# Recognition of a Megamonas phage tail assembly protein by a nanobody

The target was a phage tail assembly protein from Megamonas, possibly a single domain of it.

Target sequence: MKVILNKGINVNDNIVTEIDLDFDKLTGKDLIAAEKETRHLGDQTPSVLLSMTYQASIVAKIVGVPVDDILALSATDFKKLIAPTASFLLG

Starting nanobody, numbered sequentially along the chain: EVQLVESGGGLVQAGGSLRLFCAASGFTLSNSYVAWLRQAPGKRREWVALIASDGDTLYADSVKDRFTISRDNAKNTVSLQMNSLKPEDTAIYFCARDESTWTLLWGQGTQVTVSS

Co-folded model of the target and the binder:
Amino acid sequence: MKVILNKGINVNDNIVTEIDLDFDKLTGKDLIAAEKETRHLGDQTPSVLLSMTYQASIVAKIVGVPVDDILALSATDFKKLIAPTASFLLG
Amino acid sequence: EVQLVESGGGLVQAGGSLRLFCAASGFTLSNSYVAWLRQAPGKRREWVALIASDGDTLYADSVKDRFTISRDNAKNTVSLQMNSLKPEDTAIYFCARDESTWTLLWGQGTQVTVSS
Repeated sequence: MKVILNKGINVNDNIVTEIDLDFDKLTGKDLIAAEKETRHLGDQTPSVLLSMTYQASIVAKIVGVPVDDILALSATDFKKLIAPTASFLLG
Repeated sequence: EVQLVESGGGLVQAGGSLRLFCAASGFTLSNSYVAWLRQAPGKRREWVALIASDGDTLYADSVKDRFTISRDNAKNTVSLQMNSLKPEDTAIYFCARDESTWTLLWGQGTQVTVSS
């Protein structure tokens, strides 16, 4: 799935505005690791399936950046990435 | 007893509006993440909207700018205001909140039918 960002995200010193959210490359280990990262970041939402922090951790794994880079995006770009991720996790 | 009950569904003309309610009993929805999902006949259930514990919201692209999720802590409810309804919005609508790390607590759903 292709997502077009307004301001973009820095990946390896290049600003990228087109992100391919390829959920098919995720493994069960990735989903479990994202849960641990979410709790480490202080998100205590009982189910991670509804957590925006968890959704951001998943995006970070797909894009190959630290989760802090996803959390630092503009609100618009952040929501553009986590909305399709919520659809994947909850759909 | 802990449950979520959806209400407010019905038959409405295309272009019309409808407001759904998700009411909790046996627990509080304040400061909880709550989601709305829907399932059309013959289709997989899809996520529609989410309200975070701090009140921030997230919408699927298909409903963005037409639907508004909101919280009423005094009534222990979450609602979904649905405007500019299309026949494609016809579905059973469910609300859900977190239950355990990998599970959600679901309501039984409320039917929304949008006629052309």

All structures and changes in binding described here were computed predictions, not laboratory measurements.

## 1. L50F

The substitution L50F, in CDR2 of the nanobody, ranked far lower than the starting design, which remained the incumbent. The original leucine had only grazed target residues L50, M52 and Q55, and with phenylalanine in its place the complex could not be modelled with confidence. A position with so little contact can still be short of space, and a rigid aromatic ring may have been more than this one could accommodate.

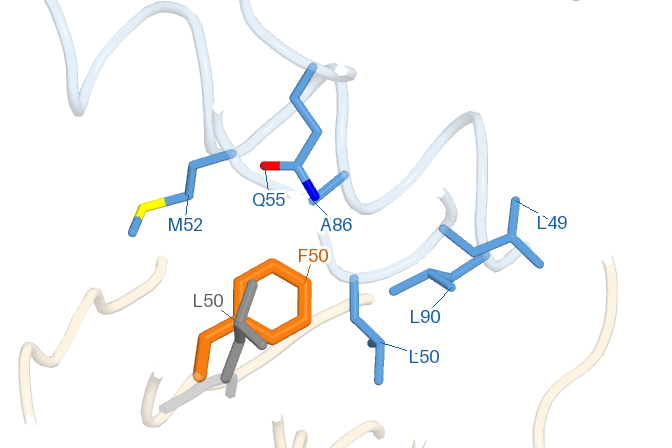
Binder substitution L50F near target L50, M52 and Q55, with the old side chain in gray, the new one in orange and the target's residues in blue. Throughout, dashed lines are the polar contacts of just the one model drawn; the description keeps to bonds found in a majority of the models.

## 2. W102S and L104F

The paired CDR3 substitutions W102S and L104F were predicted to destabilize the complex severely and were discarded. In the incumbent, W102 lay against target I32, E35, V48 and Y54, while L104 rested on target L49 and L50. The variant had no reliable binding geometry. Serine removed a broad nonpolar surface, and phenylalanine changed the shape of a contact among leucines, so either could have been responsible.

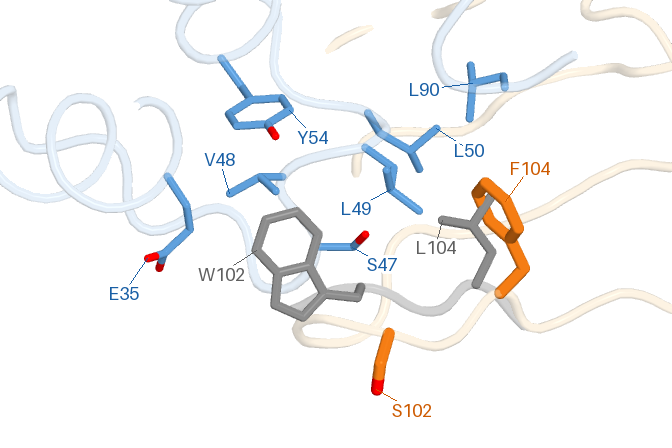
W102S and L104F overlaid on the incumbent's pose, with target E35, V48, L49, L50 and Y54.

## 3. N31G and T103S

Combining N31G in CDR1 with T103S in CDR3 was predicted to be neutral, and the incumbent stood. Neither asparagine nor glycine at binder position 31 made a persistent contact with the target. T103 had formed a backbone hydrogen bond to target S47, whereas serine merely brushed target S47 and L49. That bond appeared dispensable, at least in this combination.

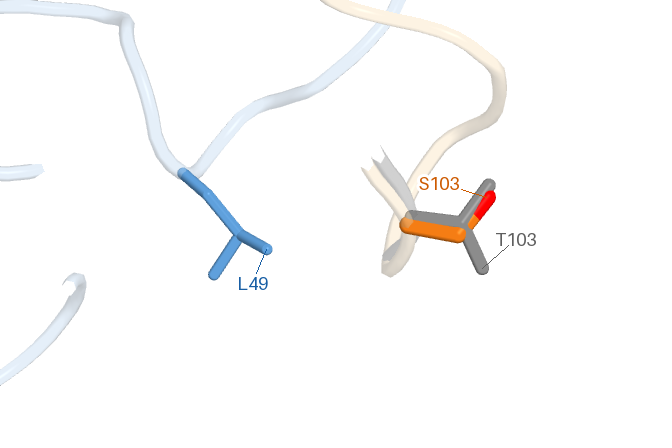
T103S beside target L49.

## 4. D56K and S100R

A variant carrying D56K in CDR2 and S100R in CDR3 came out far behind in the prediction and was set aside. D56 had formed a salt bridge with target K79, and the backbone of S100 had been hydrogen-bonded to target S47. After the substitutions, the nanobody's placement was uncertain. A lysine facing K79 would replace attraction with repulsion, which offered one plausible cause, but its effect could not be separated from that of the bulky arginine.

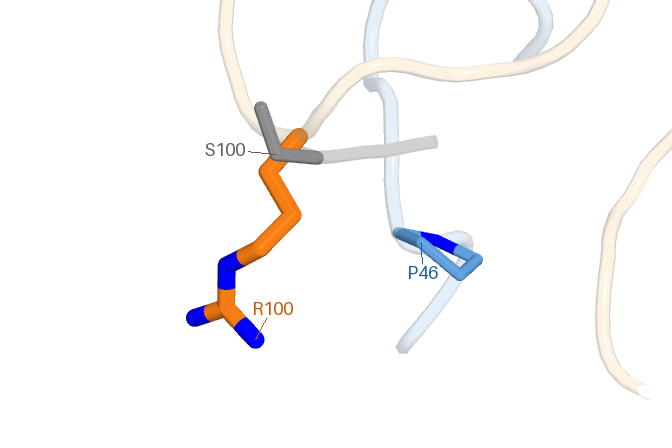
S100R beside target P46.

## 5. L58I

The CDR2 substitution L58I was inferior by the score, so leucine was retained. L58 had nestled against the helical target residues K79, I82 and A83, but isoleucine lay against target M52 instead. The neighboring binder residues D56 and T57 lost their salt bridge and backbone hydrogen bond, respectively, to target K79. In CDR3, T101 lost its main-chain bond to target P46, although W102 gained contact with target L31.

Leucine and isoleucine are similarly hydrophobic, but isoleucine branches closer to the backbone. The widespread changes suggested that this difference in shape had shifted how the whole nanobody sat.

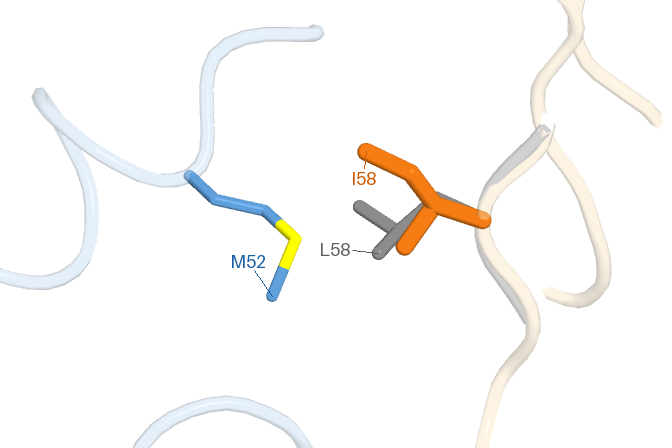
L58I near target M52, with the incumbent overlaid on the variant's pose.

## 6. L50F and S100P

Together, L50F in CDR2 and S100P in CDR3 ranked far lower than the incumbent, and neither was kept. No dependable model emerged to replace the light contacts of binder L50 or the backbone bond from S100 to target S47. Proline restricts the main chain and lacks an amide hydrogen, so it might have disturbed CDR3. However, L50F alone had produced a similar result, leaving the effect of proline unknown.

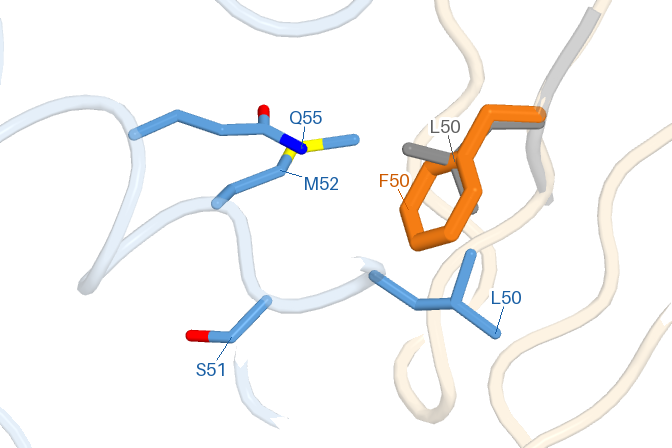
L50F overlaid on the incumbent's pose, with target L50, S51, M52 and Q55.

## 7. L29F and T57Y

The variant with L29F in CDR1 and T57Y in CDR2 was superior by the score and became the incumbent, carrying both substitutions forward. Binder position 29 had no lasting target contact before or after. Tyrosine at position 57 kept the backbone hydrogen bond that threonine had made to target K79, as a main-chain interaction can survive a change of side chain.

The contacts therefore did not explain the gain. The aromatic residues might have supported the conformations of their loops, but neither could be credited individually.

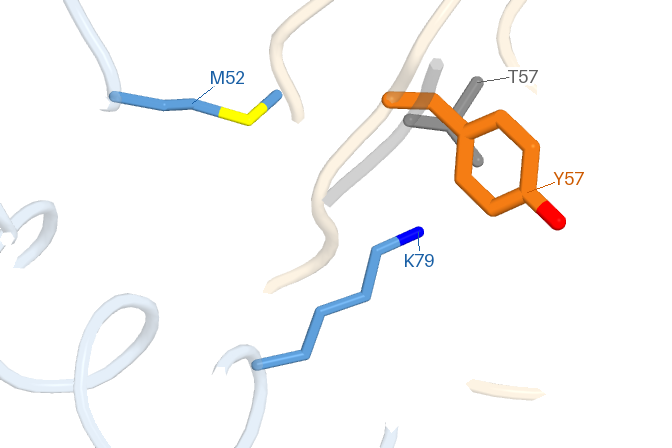
T57Y with target M52 and K79.

## 8. W102V

On its own, W102V in CDR3 was predicted to be strongly deleterious, and the tryptophan stayed. Its indole ring had covered target E35, V48 and Y54, whereas valine made only glancing contact with target S47. The adjacent binder residue T101 also lost its packing against target E35 and its main-chain bond to target V48. A new contact between binder A35 and target L50 did not compensate.

Hydrophobic character alone was evidently insufficient. The large ring probably both filled this site and held CDR3 against the target loop, a reading consistent with the earlier variant containing W102S.

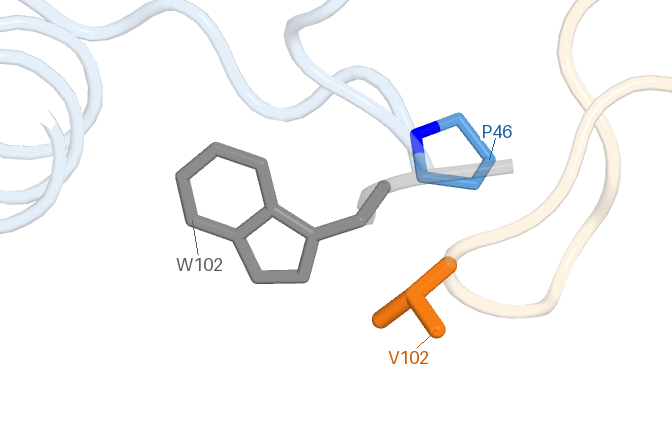
W102V near target P46, with the incumbent overlaid on the variant's pose.

## 9. T101N

With T101N in CDR3, the ranking was essentially unchanged, and the substitution was not adopted. Like threonine, asparagine packed against target E35, paired its main chain with those of target P46 and V48, and made a backbone hydrogen bond to target S47. It added hydrogen bonds to target E35 and R39, while binder A35 came into contact with target L50.

An amide can both donate and accept hydrogen bonds, which suited these oppositely charged neighbors. Such bonds replace others made with water, however, and this may be why they brought no net predicted benefit.

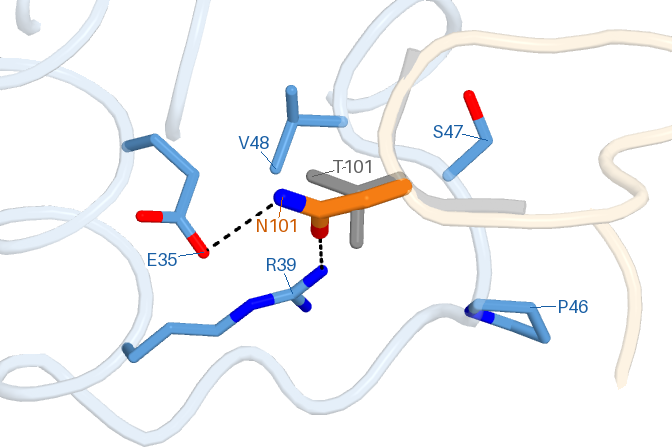
T101N with target E35, R39, P46, S47 and V48.

## 10. Y33N

The CDR1 substitution Y33N came out ahead in the prediction, and this variant became the incumbent. Tyrosine had lain against target T45, L50 and S51. Asparagine gave up the packing with S51, kept that with T45 and L50, and formed a hydrogen bond to the backbone of target L50. The binder's own L50 also settled more closely against target L50.

A short polar side chain seemed well matched to this loop. It could reach a main-chain partner, and its smaller volume may have let the neighboring surfaces draw together.

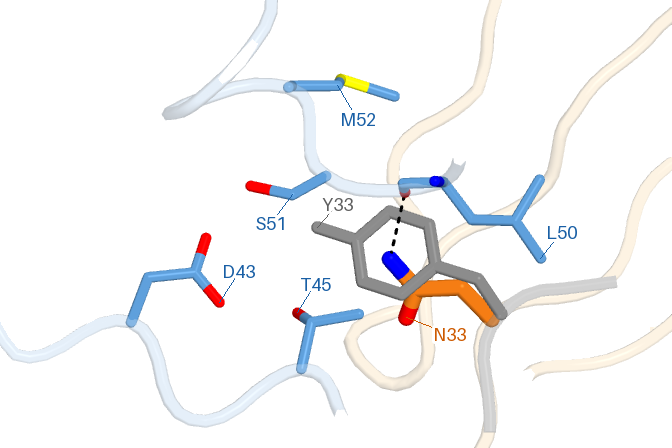
Y33N with target D43, T45, L50, S51 and M52.

## 11. T101F

Introducing T101F into CDR3 was predicted to destabilize the complex markedly, so threonine was kept. Phenylalanine preserved the backbone bonds to target P46, S47 and V48 but no longer packed against target E35. Elsewhere, binder N33 lost contact with target T45 and binder D98 lost its hydrogen bond to the backbone of target S47, while W102 gained contact with target L31.

Since threonine and asparagine had performed alike, the site appeared to suit a small polar residue. A bulky nonpolar ring probably fitted poorly near the charges of target E35 and R39, even with its backbone bonds intact.

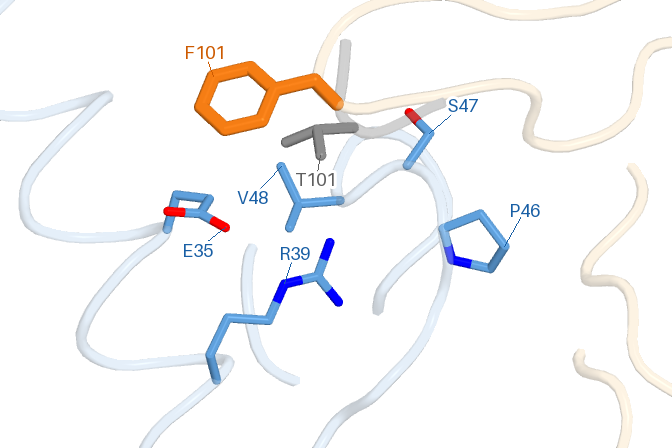
T101F with target E35, R39, P46, S47 and V48.

## 12. N33R

The variant N33R, in CDR1, ranked lower and did not displace the incumbent. Arginine still packed against target T45 and L50, but it exchanged asparagine's bond to the L50 backbone for a hydrogen bond to T45. Binder D56 also lost its contact with target M52.

Both tyrosine and arginine had now ranked below asparagine at this position, and neither made the bond to the L50 backbone. The advantage thus seemed to lie in compact size and a well-placed polar group, rather than in hydrogen bonding as such.

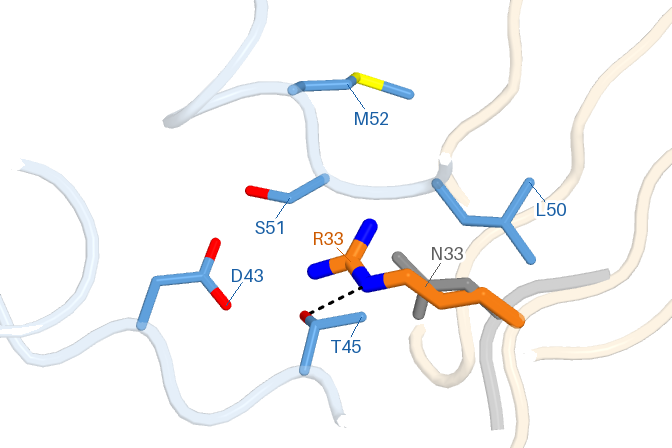
N33R with target D43, T45, L50, S51 and M52.

## 13. S100E

The prediction for S100E, in CDR3, was about level with that for the incumbent, which was retained. Glutamate made the same backbone hydrogen bond to target S47 as serine. Next to it, binder T101 gained packing against target V48 and lost its main-chain bond to target P46.

Position 100 apparently contributed mainly through its backbone and had room for a longer, acidic side chain. That tolerance could not be assumed for arginine or proline, which had appeared only alongside other substitutions.

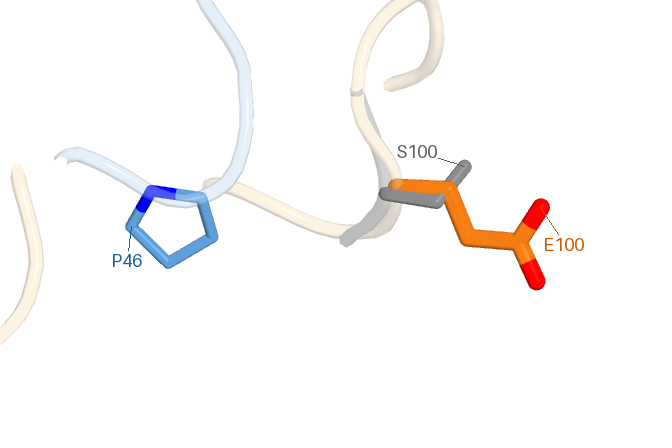
S100E beside target P46.

## 14. L58V and D98W

The combination of L58V in CDR2 and D98W in CDR3 was far inferior by the score and was dropped. In the incumbent, L58 fitted against target K79, I82 and A83, while D98 lay against target P46 and S47 and hydrogen-bonded to the S47 backbone. The variant could not be positioned on the target with confidence.

Valine shares the early branching of isoleucine and is shorter still. Tryptophan, meanwhile, replaced a compact hydrogen-bond acceptor with a large ring. Either change could plausibly have disrupted the fit.

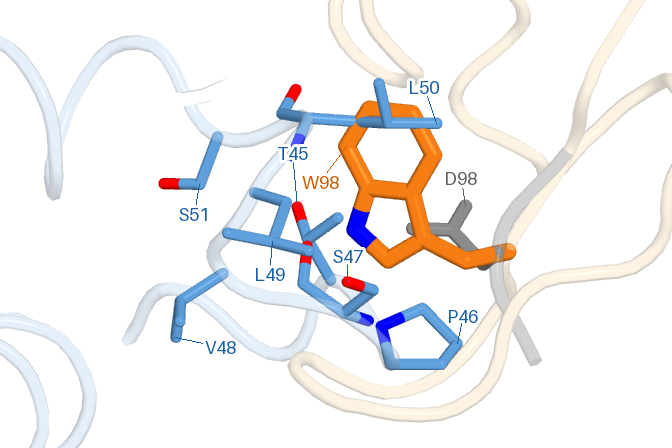
D98W overlaid on the incumbent's pose, with the target segment from T45 to S51.

## 15. Y59L and T103S

Pairing Y59L in CDR2 with T103S in CDR3 made no appreciable difference to the score, and neither was carried forward. Tyrosine and leucine at binder position 59 both only skimmed target A83. Serine at position 103 again lost the backbone bond to target S47, retaining faint contact with S47 and L49. With the same result in a different pairing, T103 looked less critical than its neighbor W102.

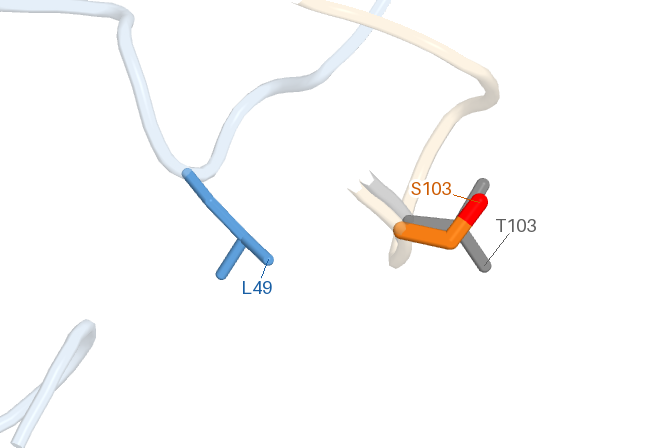
T103S near target L49.

## 16. L58A

For L58A, in CDR2, the predicted effect was strongly deleterious, and the incumbent stood. Alanine lost the leucine's packing against target K79, I82 and A83, leaving only a slight contact with target M52. Its methyl group was presumably too short to fill the site. Taken with the isoleucine result and the less decisive valine combination, this suggested that both the reach and the branching of leucine mattered.

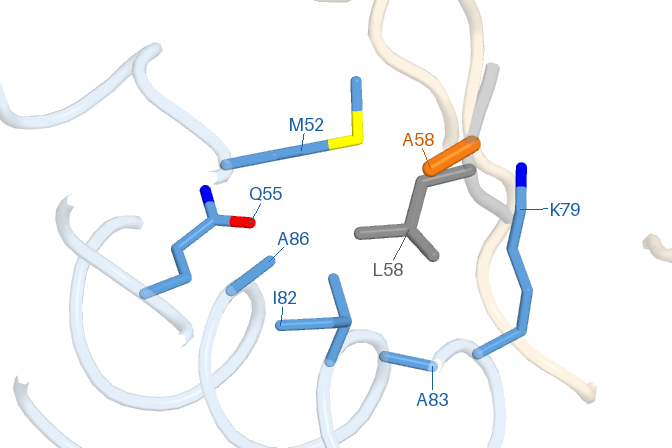
L58A with target M52, Q55, K79, I82, A83 and A86.

## 17. D56E

The CDR2 substitution D56E was predicted to be neutral, and aspartate was retained. Glutamate kept the packing against target M52 but, despite having the same charge, did not form the salt bridge with target K79. The bridge therefore seemed unnecessary for the predicted stability. An acidic residue might still have been preferable to a basic one here, although the paired test of D56K could not establish this.

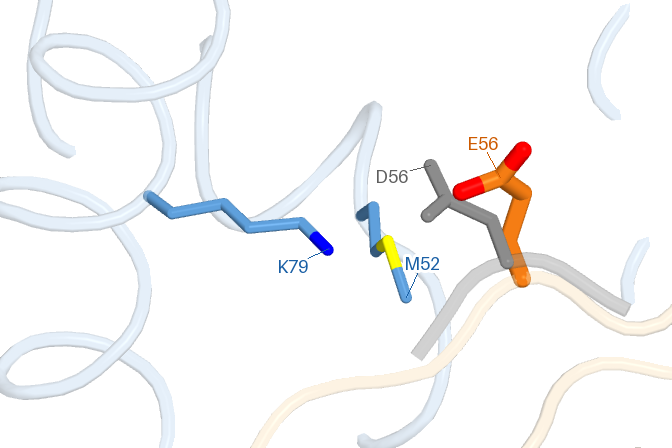
D56E with target M52 and K79.

## The resulting design and the target's preferences

The best design was the variant from trial 10, which carried L29F, Y33N and T57Y. It ranked far higher than the starting nanobody, and its interface was predicted with moderate confidence.

Final sequence: EVQLVESGGGLVQAGGSLRLFCAASGFTFSNSNVAWLRQAPGKRREWVALIASDGDYLYADSVKDRFTISRDNAKNTVSLQMNSLKPEDTAIYFCARDESTWTLLWGQGTQVTVSS

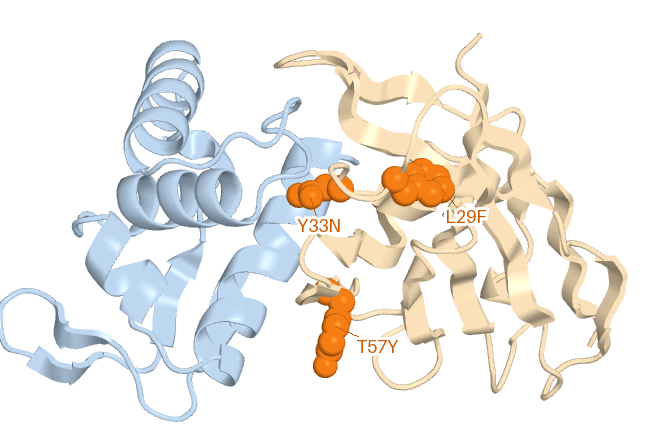
The whole final complex, with the target in pale blue, the binder in pale orange and the side chains that differ from the start as orange spheres.

Along the target loop from T45 to L50, the predictions favored backbone recognition supported by close packing. Binder D98, S100 and T101 hydrogen-bonded to this loop, and L104 rested on its leucines. Binder position 33 was best served by a compact asparagine able to reach the backbone of target L50. Position 101 accepted a small polar residue, either threonine or asparagine, while position 102 called for the broad ring of tryptophan against target E35, V48 and Y54.

On the helical surface, the predictions favored leucine at binder position 58, fitted against target K79, I82 and A83. Framework residues W47 and L37 extended the packing toward target L90, although they were never varied. Aspartate and glutamate served about equally at binder position 56. The pair F29 and Y57 was favored for reasons the contacts did not reveal.

The predictions argued against phenylalanine at binder positions 50 and 101, arginine at 33, a small residue at 102, and a shorter or β-branched residue at 58. Overall, they favored side chains whose size and shape preserved the fit to both loop and helices, and gave no assurance that an added side-chain hydrogen bond would help.